Mutating a minibinder against an extradiol dioxygenase subunit

A tyrosine on a loop of the target, with one of the binder's helices lying against its ring, was the landmark of this site. The target was an extradiol ring-cleavage dioxygenase class III enzyme subunit B domain-containing protein from Alphaproteobacteria, and the binder was 72 residues long. Every structure and every change in binding described here came from prediction, and none from the bench.

Target sequence: MSGNGAAPRATGIVGGVCMAHAPQFFTLPDTEDRKTVARVKRLARANGKRLKALKPDIYVTISNDHANQFALHCVPPFAVHRGGVGRGTFAGRKFEFPIASDASTALIRYLYEENFDVSFTSTAEVEYSLGIPLDFLGIDGPILPLFVNAYVPPQPRMERCYQLGMAIDRGLKAMGLRAVVIASGGLSHFPGTDRYAHPDLEFDKRLMGEIGAGNLRWLLSLDEKTLDDTGNIELRCWGVAAGMLGERKPDMASLDPSWHHDYATVAWWSQQKAAAFAPHYPPIAPDRLELTVALHRLANDAEERVRFLADRKTYAQALEMTEKERKALVALNDKQMVALGVHPFLPFMARLQIEREQKKKA

Starting binder: MDVSKMTPEEIEELLEDLFDSDLSKKEKMLILQRMQRELIYSHNVEGYDVFKEGLKEYSEEHGEELEADVIF

That tyrosine was Tyr196. The binder's second helix ran from it past target residues 191 to 194 and on to Leu72. The third helix met target Ala67, Leu72 and His73, while the fourth helix and tail reached Thr27, Phe90 and Tyr128. Each mutant was built on the best design so far, the reference, and compared with it.

Introducing R37L and N44I into the binder decreased its predicted affinity. Arg37, in the second helix, had lain along target Gly192 and Thr193, whereas leucine turned to Tyr151 and Pro191. Loop position 44 only grazed target Leu72 either way. Binder Ile40 also lost its hold on target Leu72 and Val152, which may have outweighed the few contacts gained.

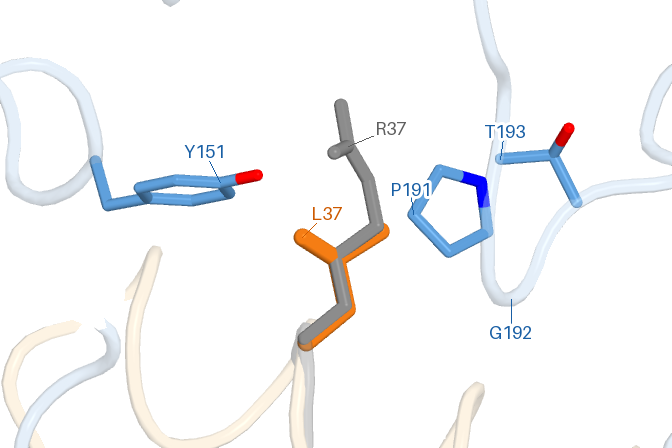
R37L near target Tyr151, Pro191, Gly192 and Thr193, with the old binder overlaid on the new pose, the old side chain gray, the new one orange and target residues blue. Here and below, any dashes link polar atoms that lie close in one sampled model; the text follows the consensus of the predictions, so the two can differ.

For N44Q with E64A, the computed verdict was roughly neutral. Position 44 stayed marginal. Alanine in the fourth helix gave up the hydrogen bond from Glu64 to the backbone of target Gly92, so that bond seemed dispensable. The starting design remained the reference.

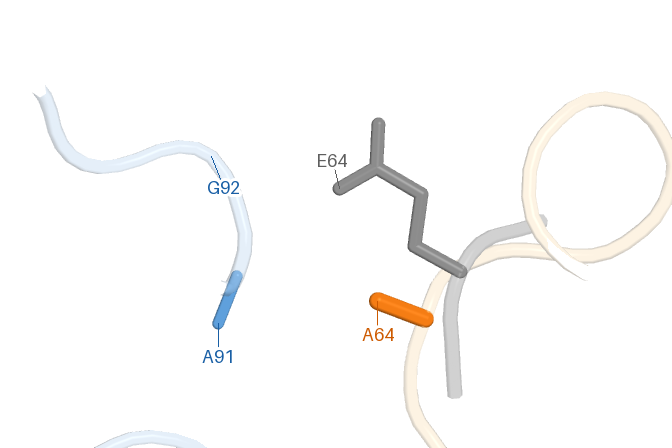
E64A beside target Ala91 and Gly92.

The R34W, Y48F mutant was predicted to lose affinity. Tryptophan in the second helix still touched target Gly192 but could not replace the salt bridge from Arg34 to Asp194. Phenylalanine in the third helix kept the contacts of Tyr48 with target Ala67 and Leu72. The lost charge was the more visible suspect, though the missing hydroxyl could also have mattered.

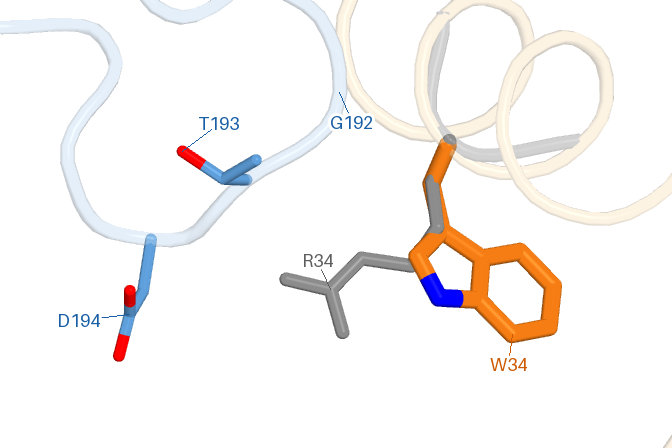
R34W beside target Gly192, Thr193 and Asp194.

Making Q36K and L39A in the second helix increased the predicted affinity. Gln36 had only brushed target His66, but the longer lysine donated a hydrogen bond to its backbone. Position 39 remained at the fringe of target Leu72. The pose also shifted, so the new bond was only one plausible cause. This mutant became the reference.

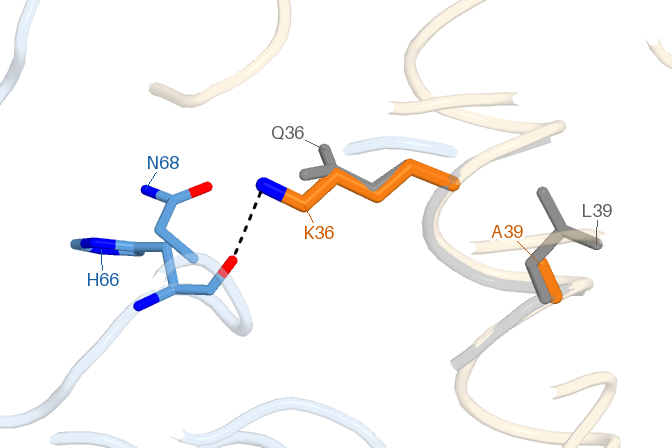
Q36K and L39A with target His66 and Asn68.

R34T with D49Q was judged destabilizing for the modelled complex. Threonine hydrogen-bonded to the backbone of target Gly192 but forfeited the salt bridge to Asp194. In the third helix, Asp49 had rested against target His73 and hydrogen-bonded to it, while glutamine scarcely reached it. Either loss could have been responsible.

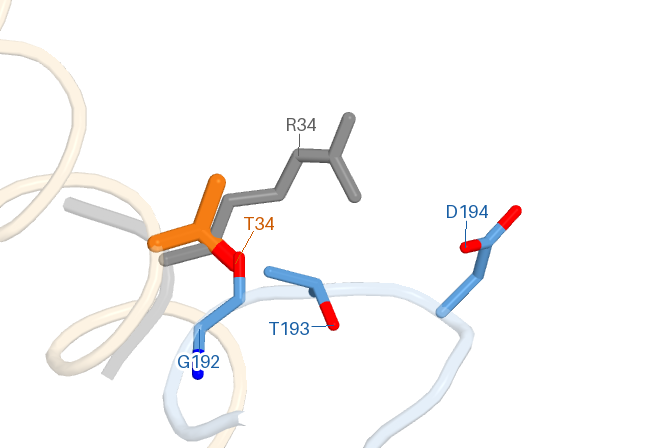
R34T near target Gly192, Thr193 and Asp194.

The D49F, A68Y mutant was also expected to bind more weakly. Phenylalanine traded the bond to target His73 for contact with Ala71, and binder Val45 lost His73 too. In the fourth helix, Ala68 had just skimmed target Pro23, whereas tyrosine spread over Thr27, Phe90 and Ala91. The added aromatic surface apparently did not make up for leaving the histidine.

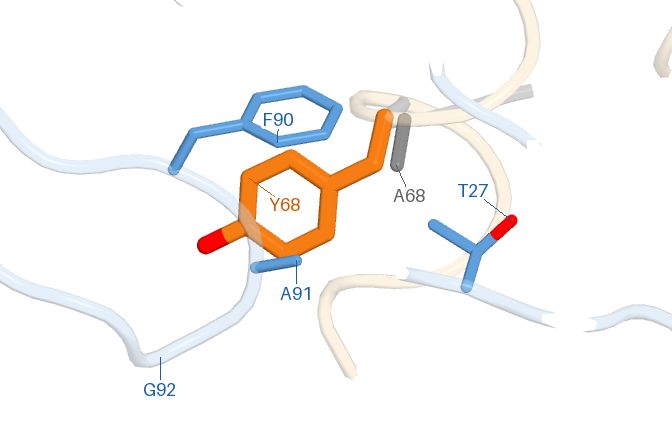
A68Y among target Thr27, Phe90, Ala91 and Gly92.

Introducing K36P and Y48E sharply decreased the predicted affinity, and the binder could no longer be placed reliably. In the reference, Lys36 bonded to the backbone of target His66, and Tyr48 bonded to that of Ala67 while covering Ala67 and Leu72. Proline tends to break a helix, and glutamate is a poor match for a nonpolar patch, so both were plausible culprits.

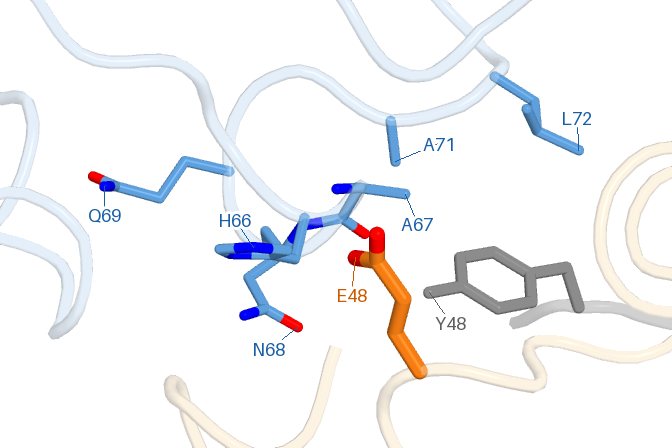
Y48E overlaid on the earlier design's pose, near target His66, Ala67, Asn68, Ala71 and Leu72.

The computed verdict on Y48K with K52R was strongly destabilizing, again without a trustworthy pose. Lys52, in the third helix, had hydrogen-bonded to the backbone of target Asn68. Since arginine preserves that kind of chemistry, I would sooner suspect the replacement of the Tyr48 ring by another charged group.

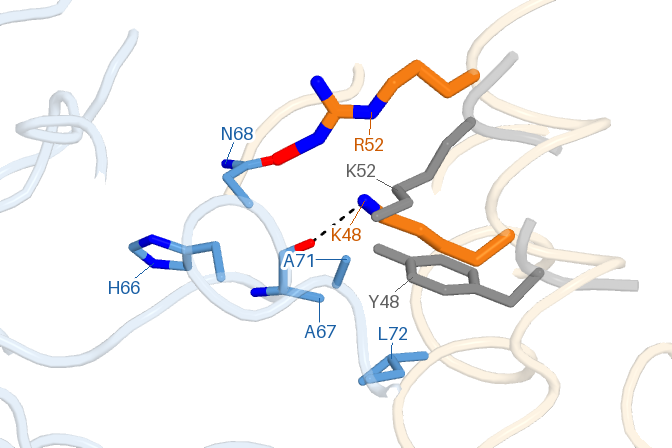
Y48K and K52R near target His66, Ala67, Asn68, Ala71 and Leu72.

The Q33F, D49Q mutant was predicted to lose a great deal of affinity, and its position on the target was uncertain. Gln33, in the second helix, had fitted against target Pro191 and Tyr196, where a rigid ring may have been too bulky. The mutant also gave up Asp49, the partner of target His73.

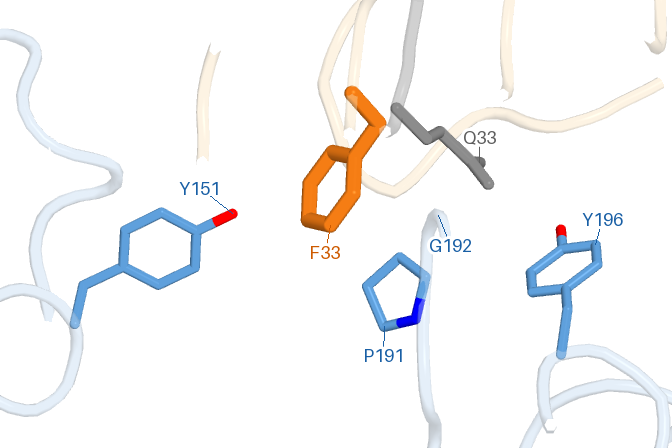
Q33F near target Tyr151, Pro191, Gly192 and Tyr196.

Putting in L30R and K36E greatly decreased the predicted affinity. Arginine in the second helix lay against target Tyr196, as Leu30 had. Glutamate, which cannot donate a hydrogen bond to a backbone carbonyl, lost His66 and found no lasting partner, and binder Ile40 slipped off target Ala67. The charge reversal looked the likelier cause, although it was not tested alone.

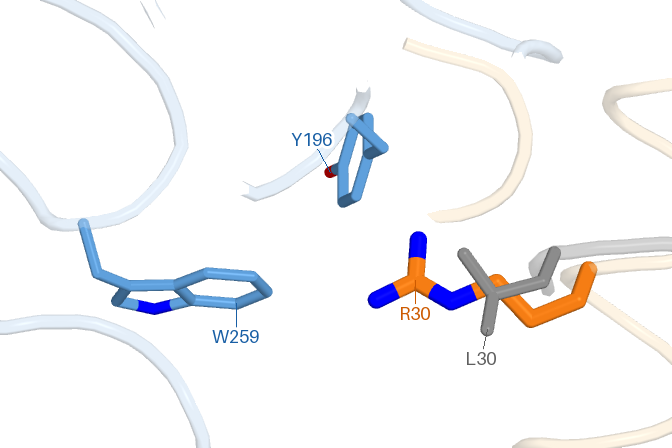
L30R beside target Tyr196 and Trp259.

R34K with I71G came out as stabilizing in the prediction. Lysine kept the positive charge and the contact with target Gly192, but not the salt bridge, which was therefore not essential. In the tail, glycine gave up most of the contact between Ile71 and target Tyr128. Binder Arg37 gained a bond to the Pro191 backbone, Ala68 settled on Ala91 and Phe72 on His66, while Lys36 lost its bond and Ile40 loosened. These mixed changes did not clearly explain the gain. Both mutations were carried forward.

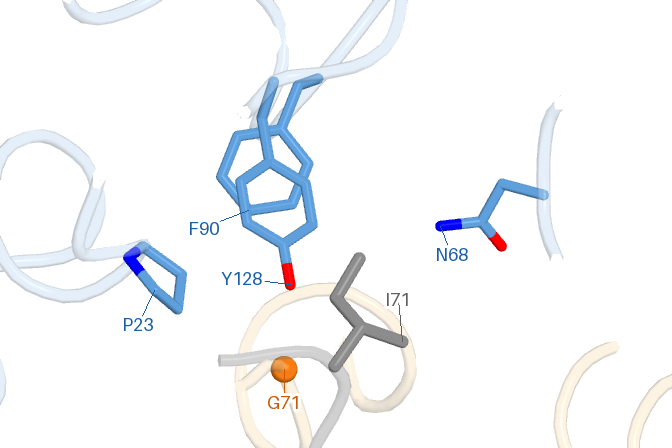
I71G near target Pro23, Asn68, Phe90 and Tyr128.

The R37L, K52M mutant was expected to lose affinity. Leucine again went to target Tyr151, abandoning Gly192, Thr193 and the bond to the Pro191 backbone. Lys52 had by now only light contact with target Ala67 and Asn68, and methionine had little more to offer. With the earlier R37L mutant, this suggested that the loop suited a long, polar side chain.

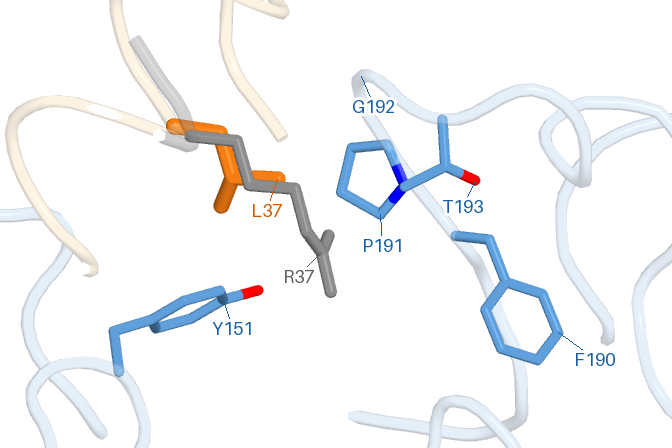
R37L among target Tyr151, Phe190, Pro191, Gly192 and Thr193.

Introducing K26H and F72I increased the predicted affinity. In the second helix, Lys26 had hardly reached target Thr31, whereas the histidine ring lay against both Thr31 and Trp259. Terminal Phe72 had touched target His66, Tyr151 and Pro191 and made backbone bonds to Tyr128 and His189; isoleucine merely grazed Asn68 and Phe90. Binder Lys36 regained His66 and picked up Tyr151, perhaps using the vacated space, and Met29 met Tyr196, though Arg37 lost its backbone bond. Neither mutation could be credited alone, and the pair became the reference.

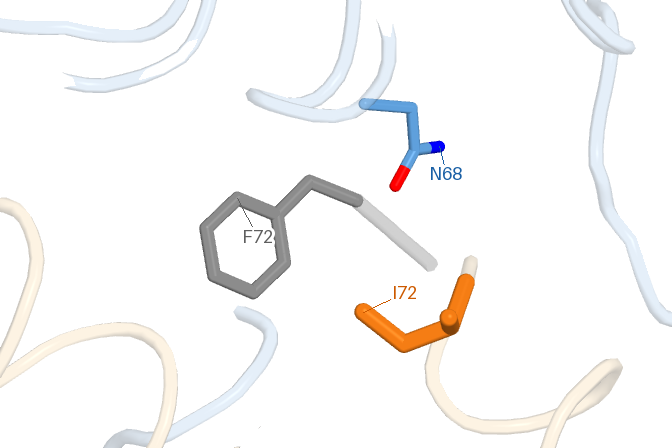
F72I near target Asn68, with the old binder overlaid on the new pose.

For M29F with A68E, the computed verdict was destabilizing. Phenylalanine in the second helix kept the methionine's contact with target Tyr196. Ala68 had sat against target Phe90 and Ala91, but glutamate made no stable contact, probably because that surface offered nothing to a charge. Binder Lys36 and Ile40 also let go of target Tyr151.

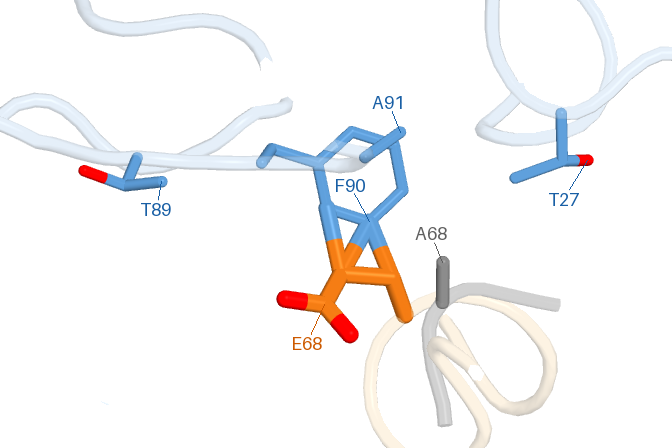
A68E near target Thr27, Thr89, Phe90 and Ala91.

The best design overall was thus the K26H, F72I mutant, which also carried R34K, Q36K, L39A and I71G. It was predicted to bind far better than the start, with a confidently modelled interface.

Final binder: MDVSKMTPEEIEELLEDLFDSDLSKHEKMLILQKMKREAIYSHNVEGYDVFKEGLKEYSEEHGEELEADVGI

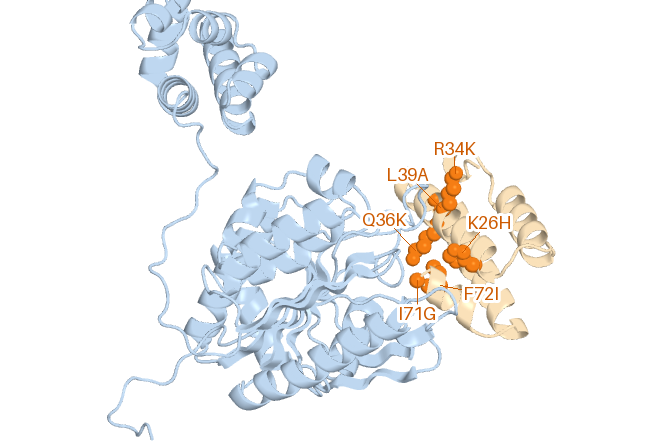
The final complex, with the target pale blue, the binder pale orange and side chains that differ from the start as orange spheres.

Since the mutations came in pairs, the preferences at single positions remained inferences. Along the second helix, the predictions favored histidine at 26 against target Trp259, Met29 and Leu30 against Tyr196, and Gln33, Lys34 and Arg37 along the Pro191 to Thr193 loop. They favored Lys36 at the backbone of target His66, with nonpolar Ile40 covering Ala67, Leu72, Tyr151 and Val152. Beyond that helix they favored Tyr48 over target Ala67 and Leu72, Asp49 at His73, Lys52 near Asn68 and a small Ala68 against Phe90. Binder positions 44 and 64 seemed tolerant, and the tail did not need its original bulk. The changes to avoid were a ring at 33, loss of positive charge at 34, proline or an acid at 36, leucine at 37, a charge at 48, loss of Asp49, and a bulky or acidic residue at 68.